# Tuning an antibody against the toxin HicA

The target is the bacterial toxin HicA: MSQPIFQQLQHGQELSFNEVQRLIGQLGFRQVSLSRLHFIYAHDKVRELLSLQNADGKVKSWQLRQILYLVQKYQLEEV

The starting binder is an antibody Fv: VH: EVQLVESGGGLVQPGGSLRLSCAASGYNIEFYAIHWVRQAPGKGLEWVARVQPAEGSTSYNQKFKGRFTLSVDNSKNTAYLQMNSLRAEDTAVYYCARNIMEWWGQGTLVTVSS VL: DIQMTQSPSSLSASVGDRVTITCRSSQSLDDDEYGNYLHWYQQKPGKAPKLLIYTTDHLQSGVPSRFSGSGSGTDFTLTISSLQPEDFATYFCSQNNFYSATFGQGTKVEIK

Folding the sequences together gives this model.
Amino acid sequence: MSQPIFQQLQHGQELSFNEVQRLIGQLGFRQVSLSRLHFIYAHDKVRELLSLQNADGKVKSWQLRQILYLVQKYQLEEV
Amino acid sequence: EVQLVESGGGLVQPGGSLRLSCAASGYNIEFYAIHWVRQAPGKGLEWVARVQPAEGSTSYNQKFKGRFTLSVDNSKNTAYLQMNSLRAEDTAVYYCARNIMEWWGQGTLVTVSS
Amino acid sequence: DIQMTQSPSSLSASVGDRVTITCRSSQSLDDDEYGNYLHWYQQKPGKAPKLLIYTTDHLQSGVPSRFSGSGSGTDFTLTISSLQPEDFATYFCSQNNFYSATFGQGTKVEIK
């Protein structure tokens, strides 16, 4: 899998939380939670829900691995 | 496919101890919190505790404070619930469930009886 | 701690009926800590619960569209628009903010 969004997410430790949010939105994840502390995202092709927390403007490294896992498992592409 | 399998339930006397396991497969356990939820026979659901395996952080229903302890072994993709000083009212089916509980195990029965 | 109170505790209904179950929280779920993290579960005898509705009004994958959720603040509702034979079960609401969870006491839906 070599699409540009996946490559950017592989270096996601260098990205802000907002930049990661934008990238997963481009892959078709949609926020379903109202709280800005705990974000739940759903995707039409993904059975799992994605849960993220804003950790001082960043996404935690294990959550970045979770995102990469889902992108690969479901072969997600820019919508 | 995602599966959660509880084990370790059984018959134990009051004051005894029991360790439950929640073995996860089909995903890396660190990705989602694991909750323990119990249900006494004929009763409703009662949240017991949760752990975030990636961080080891835990939270407990205060009702069980001091008696129940969660732990994780990420290398085995398994979470544990250590239950001590068991009482008759702890008799229940114990479930593990993931995240916002969109996946549940089948449960393991704990019976506390003389 | 947030307490969740369901109403009614049980009800009898016929196939085809519209069924409404309410859930009331002891604190508003509109704030940042608790958000809209109100969920509904179905449980059949001898089985684990199954998620139906998450975050107030979002239908879980594979759940029939006759199920719907609504609400805000302290008052939340699960609706079954046309009850089917497989819908006779116990229904639970839950608040789950990823750090803790609380369940309502359940509503048993039985055949009239």

HC and LC mark the antibody's heavy and light chains, and residues without a chain label belong to HicA. Numbering runs sequentially along each chain.

On one side of the site, HicA's helical residues W62, R65, Q66 and Y69 meet CDR-H1 and CDR-H2. CDR-H3 lies against the R47–L49 loop, while the light chain covers the stretch from V32 to I40. All structures and binding outcomes here are computational estimates, and none has been measured.

## 1. LC Y37->R

LC Y37->R leaves predicted binding about the same. The CDR-L1 tyrosine rests against S33, S35 and I40 and hydrogen-bonds to the H38 backbone, whereas arginine finds no lasting partner. The contacts don't explain why this costs so little. Tyrosine stays.

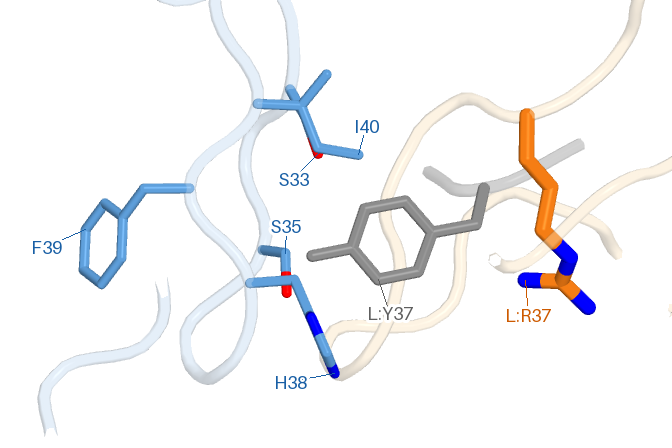
LC Y37->R beside S33, S35, H38 and I40, with the old side chain gray, the new one orange and target residues blue. Dashes in these pictures mark polar contacts in a single prediction; the text follows the consensus of the predictions, so the two can differ.

## 2. LC F98->W

The LC F98->W mutant scores level with the start and is set aside. The larger ring in CDR-L3 keeps phenylalanine's contacts with H38 and I40 and also reaches S51, to no evident advantage.

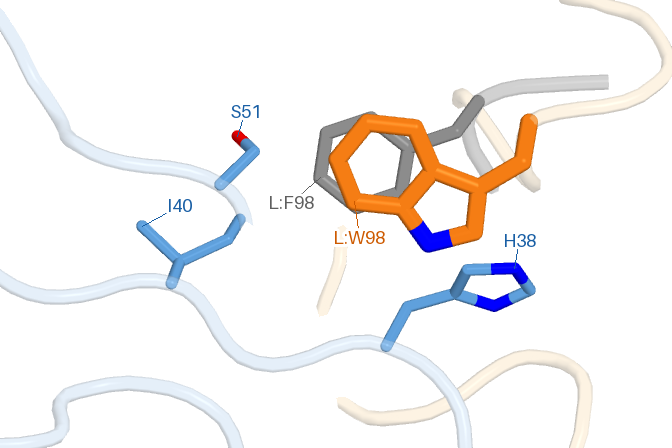
LC F98->W with target H38, I40 and S51.

## 3. HC A54->T

HC A54->T is predicted to diminish binding. The CDR-H2 alanine sits against W62, where a branched, partly polar threonine may not fit. The mutant cannot be placed reliably on HicA, so crowding is only an inference. Alanine stays.

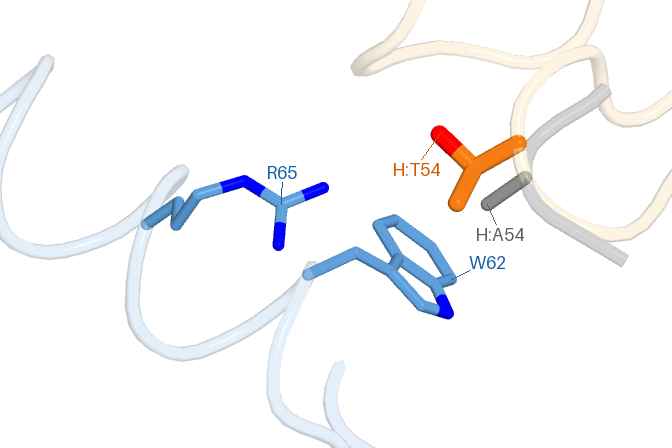
HC A54->T near target W62 and R65.

## 4. LC D32->E

With LC D32->E, predicted affinity holds steady. The longer glutamate keeps the backbone hydrogen bond to S35 but loses aspartate's packing and salt bridge with R36, suggesting that this charge pair contributes little. The start remains the running best.

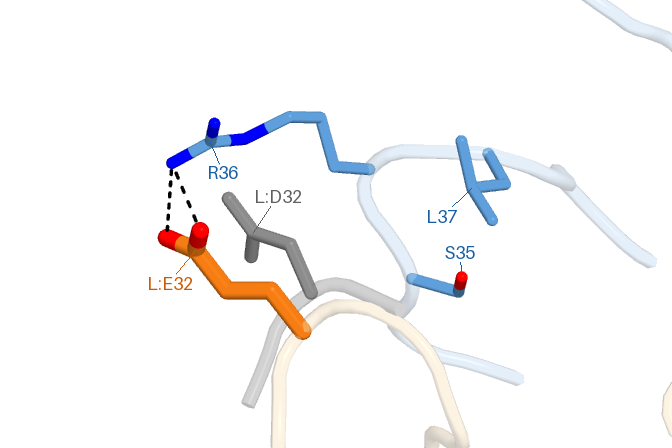
LC D32->E alongside target S35, R36 and L37.

## 5. HC F31->L

HC F31->L is predicted to boost binding and gives a new running best. Like phenylalanine, this CDR-H1 leucine lies against R65 and Y69 and hydrogen-bonds to Q66 through its backbone, but it no longer packs against Q66. A smaller, nonaromatic hydrophobe may settle more comfortably on the helix.

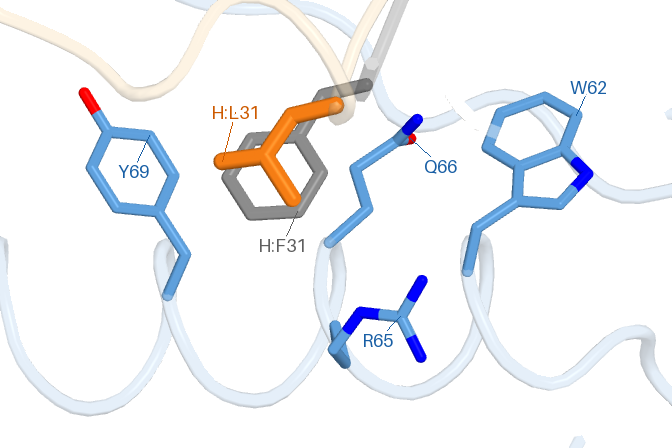
HC F31->L facing target W62, R65, Q66 and Y69.

## 6. HC Y32->F

The modelled interface improves with HC Y32->F, which is carried forward. In the running best, tyrosine simply leans on Q66, without the hydrogen bonds it makes in the starting design. Phenylalanine contacts E48, Q66, Y69 and L70, and removing the hydroxyl plausibly avoids burying an unpaired polar group.

Elsewhere, HC R98 and HC E102 gain packing with E48, and the HC E102 backbone hydrogen-bonds to R47. The light chain gives up some contacts with V32, S33 and L37.

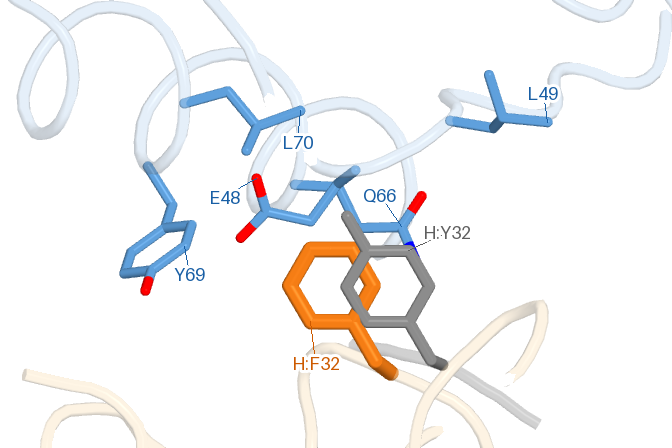
HC Y32->F among target E48, L49, Q66, Y69 and L70.

## 7. HC L31->N / HC E102->R / LC D32->G

Predicted binding is far weaker for HC L31->N / HC E102->R / LC D32->G, and the mutant is dropped. It has no dependable docked structure, so only the old contacts offer clues. Asparagine puts a polar group where leucine meets R65 and Y69. Arginine removes a like-charge pairing with E48 but could repel R47, and glycine deletes the side chain that pairs with R36. No single substitution can be blamed.

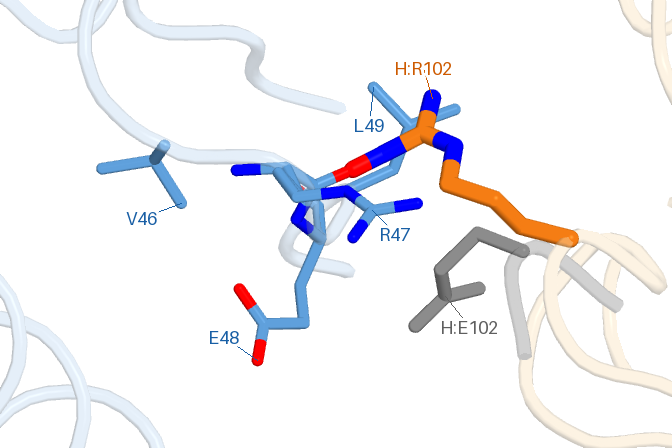
HC E102->R next to target V46, R47, E48 and L49.

## 8. LC D32->S

LC D32->S makes little difference to predicted binding and is not kept. Serine only grazes S35 and loses the R36 salt bridge, which again looks dispensable. The neighboring LC E33 picks up a backbone hydrogen bond to S35, perhaps compensating, and LC F98 shifts from H38 to I40.

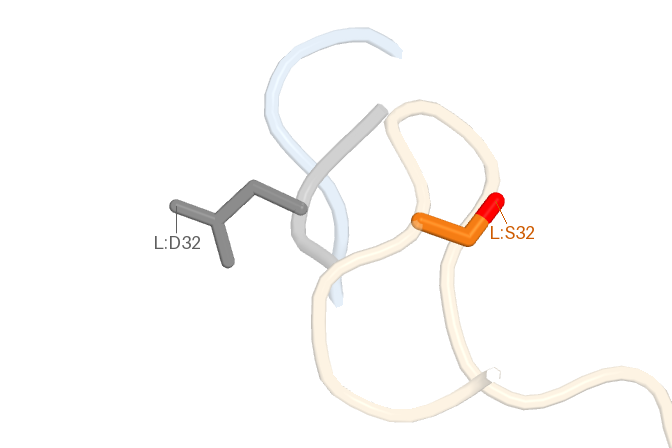
LC D32->S with the old binder overlaid on the new pose and no target residue near enough to draw.

## 9. HC I100->L / LC Y34->D / LC Y54->V

With HC I100->L / LC Y34->D / LC Y54->V, predicted affinity rises, and all three enter the running best. The CDR-H3 leucine keeps isoleucine's contact with L49 and adds I40, spanning two hydrophobic side chains. The smaller framework valine keeps L49 but lets go of A42. Neither residue at LC position 34 touches HicA consistently.

Around them, LC N36 gains packing with L34, while LC Y37 and LC T55 hydrogen-bond to the backbones of H38 and V32, respectively. The salt bridges from HC E30 to R65 and LC D32 to R36 disappear. A closer fit may outweigh those losses, but the credit belongs to the combination.

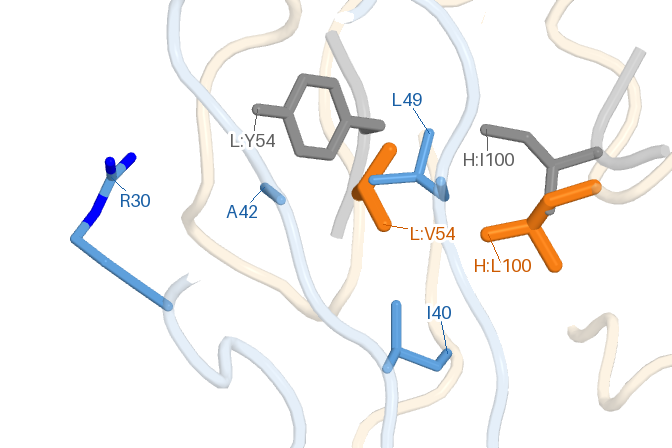
LC Y54->V and HC I100->L with target R30, I40, A42 and L49.

## 10. LC F98->Y

LC F98->Y scores on a par with the running best, so phenylalanine stays. Tyrosine trades contacts with I40 and S51 for H38, and LC D32 regains its salt bridge to R36. The exchange appears roughly even.

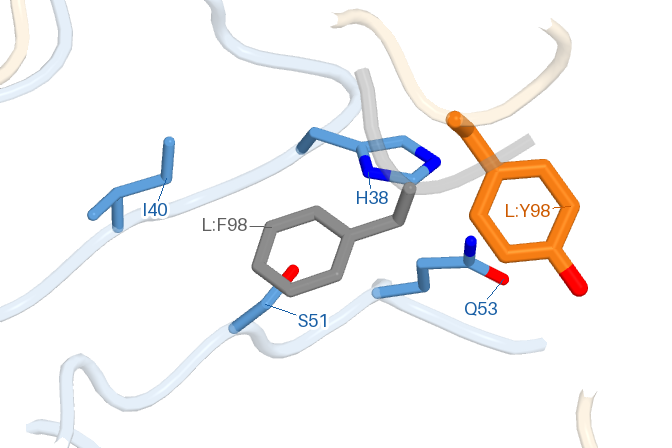
LC F98->Y near target H38, I40, S51 and Q53.

## 11. HC R98->D / LC S61->K / LC Y99->W

With HC R98->D / LC S61->K / LC Y99->W, the modelled interface deteriorates. Lysine turns serine's glancing contact with D44 into packing and hydrogen-bonds to the H43 and V46 backbones. Tryptophan settles against H38, which tyrosine only brushes. Aspartate, however, loses arginine's packing and salt bridge with E48.

An acid near E48 may be the problem, though it is not tested alone. CDR-H1 contacts also rearrange, and HC N99 loses its hydrogen bond to the L49 backbone. The mutant is discarded.

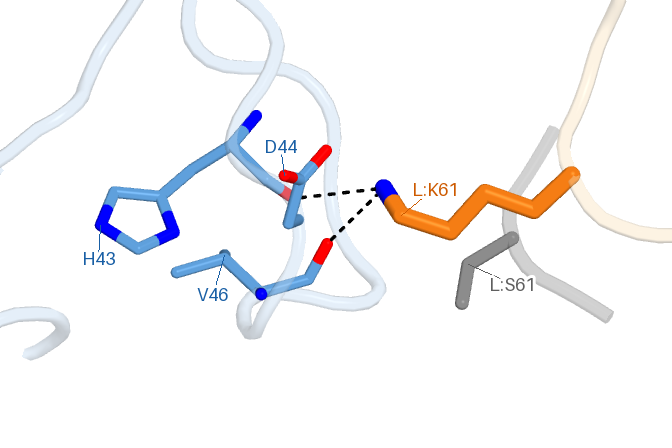
LC S61->K beside target H43, D44 and V46.

## 12. LC Y37->L

LC Y37->L leaves predicted affinity essentially unchanged and is not adopted. Leucine still touches H38 but loses tyrosine's hydrogen bond there and its packing with S35 and I40. LC D32 also releases S35. As with arginine, the position seems more tolerant than its contacts suggest.

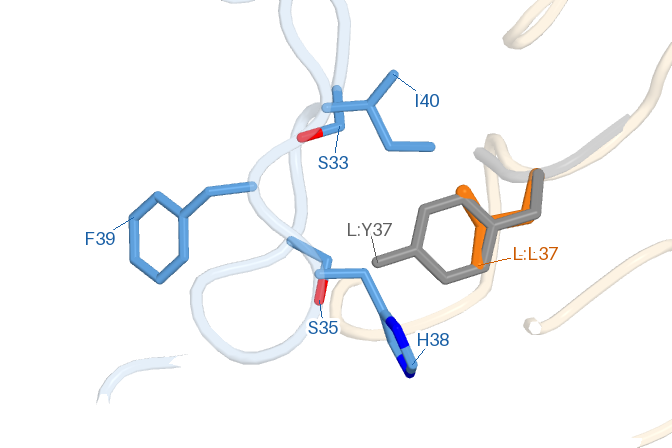
LC Y37->L with target S33, S35, H38 and I40.

## 13. HC E102->D / LC Q60->G / LC F98->D

The HC E102->D / LC Q60->G / LC F98->D mutant roughly ties the running best, which stands. The shorter HC acid keeps its backbone hydrogen bond to R47 and its E48 contact, exchanging packing with R47 and L49 for a hydrogen bond to the L49 backbone. Glycine loses glutamine's bond to the R47 backbone. LC D98 replaces packing against I40 and S51 with hydrogen bonds to H38 and Q53. Gains and losses may cancel.

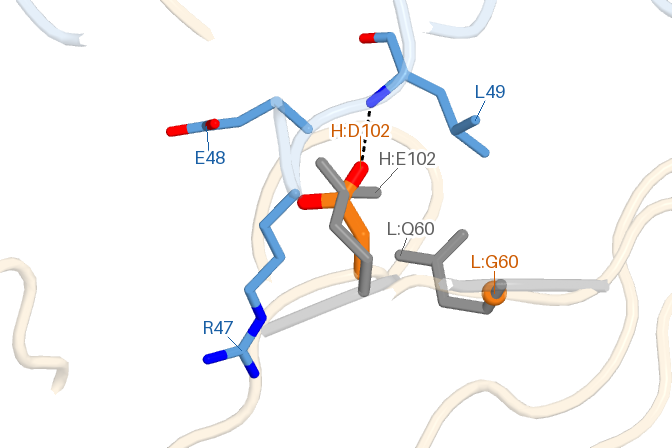
HC E102->D and LC Q60->G around target R47, E48 and L49.

## 14. HC G26->I / HC Y27->L / HC L31->S

With HC G26->I / HC Y27->L / HC L31->S, predicted affinity falls sharply, and none is kept. Isoleucine adds packing against Y69, and leucine preserves tyrosine's contact there. Serine, though, merely skims W62 and Q66, losing the R65 and Y69 contacts and the hydrogen bond to Q66. HC F32 also comes away from Q66 and Y69. Serine may be too small and polar to seat the loop, although the other substitutions could contribute.

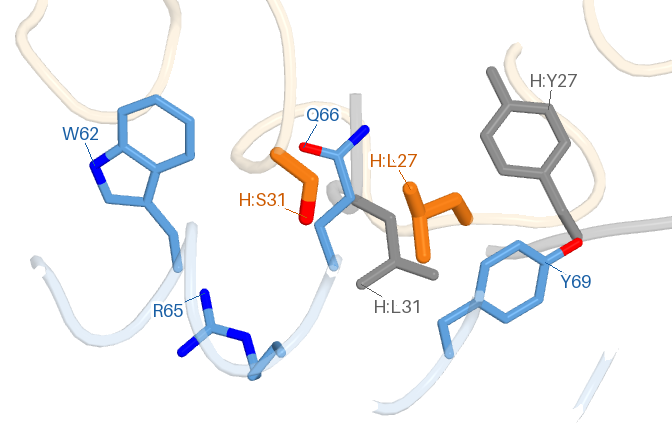
HC L31->S and HC Y27->L facing target W62, R65, Q66 and Y69.

## 15. HC L31->W / HC F32->Y / LC G35->A

HC L31->W / HC F32->Y / LC G35->A scores far below the running best and is dropped. Tryptophan covers W62, Q66 and Y69 but loses leucine's R65 contact and backbone hydrogen bond to Q66. Tyrosine hydrogen-bonds to Q66 and the L49 backbone while leaving Y69, as does HC Y27. Alanine, like glycine, hardly reaches S35. Both HC substitutions run against earlier gains, suggesting that extra bulk and polarity suit this helix poorly.

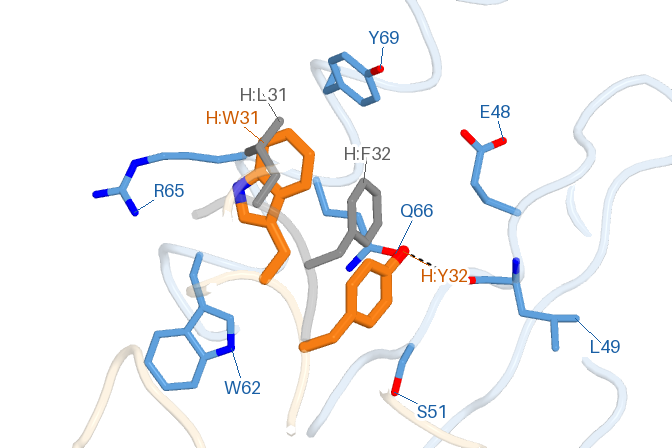
HC F32->Y and HC L31->W with target L49, S51, W62, R65, Q66 and Y69.

## 16. HC E55->I

After HC E55->I, predicted binding is much the same, and glutamate stays. Isoleucine keeps the packing against W62 but gives up the hydrogen bond to it and the K60 salt bridge. Covering the tryptophan may matter more than those polar links.

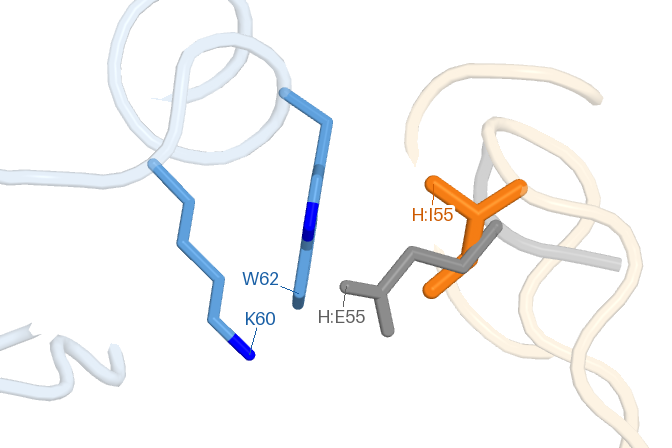
HC E55->I beside target K60 and W62.

## The final design

Mutant 9 is the overall best, carrying HC F31->L / HC Y32->F / HC I100->L / LC Y34->D / LC Y54->V. Its interface is confidently modelled, and its predicted binding is far stronger than the start's.

Its sequence is: VH: EVQLVESGGGLVQPGGSLRLSCAASGYNIELFAIHWVRQAPGKGLEWVARVQPAEGSTSYNQKFKGRFTLSVDNSKNTAYLQMNSLRAEDTAVYYCARNLMEWWGQGTLVTVSS VL: DIQMTQSPSSLSASVGDRVTITCRSSQSLDDDEDGNYLHWYQQKPGKAPKLLIVTTDHLQSGVPSRFSGSGSGTDFTLTISSLQPEDFATYFCSQNNFYSATFGQGTKVEIK

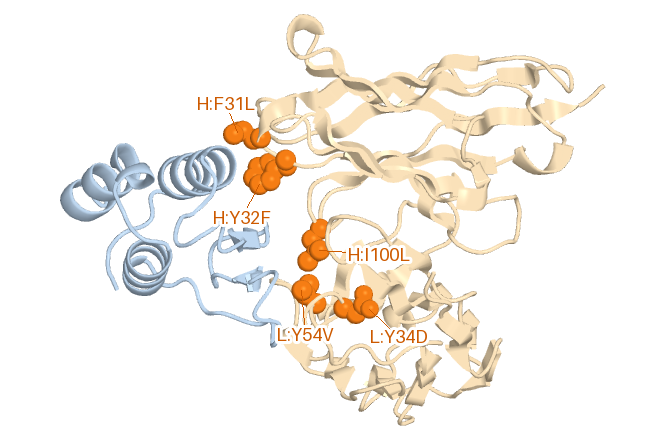
The final complex, with HicA pale blue, the antibody pale orange and side chains that differ from the start as orange spheres.

## What HicA wants from a binder

The predictions most clearly favor moderately sized hydrophobes on HicA's helix: HC L31 against R65 and Y69, and HC F32 against Q66 and Y69. Beside W62, they prefer the small HC A54 to threonine. They also favor HC L100 across I40 and L49 together with LC V54 and LC D34, and tentatively support keeping HC R98 opposite E48.

LC positions 32, 37 and 98 and HC position 55 tolerate the replacements tried, and the salt bridges to R36 and K60 look optional. The changes to avoid are restoring the hydroxyl at HC position 32 and, judging only from combined mutants, polar or very bulky residues at HC position 31 and charge reversals in CDR-H3.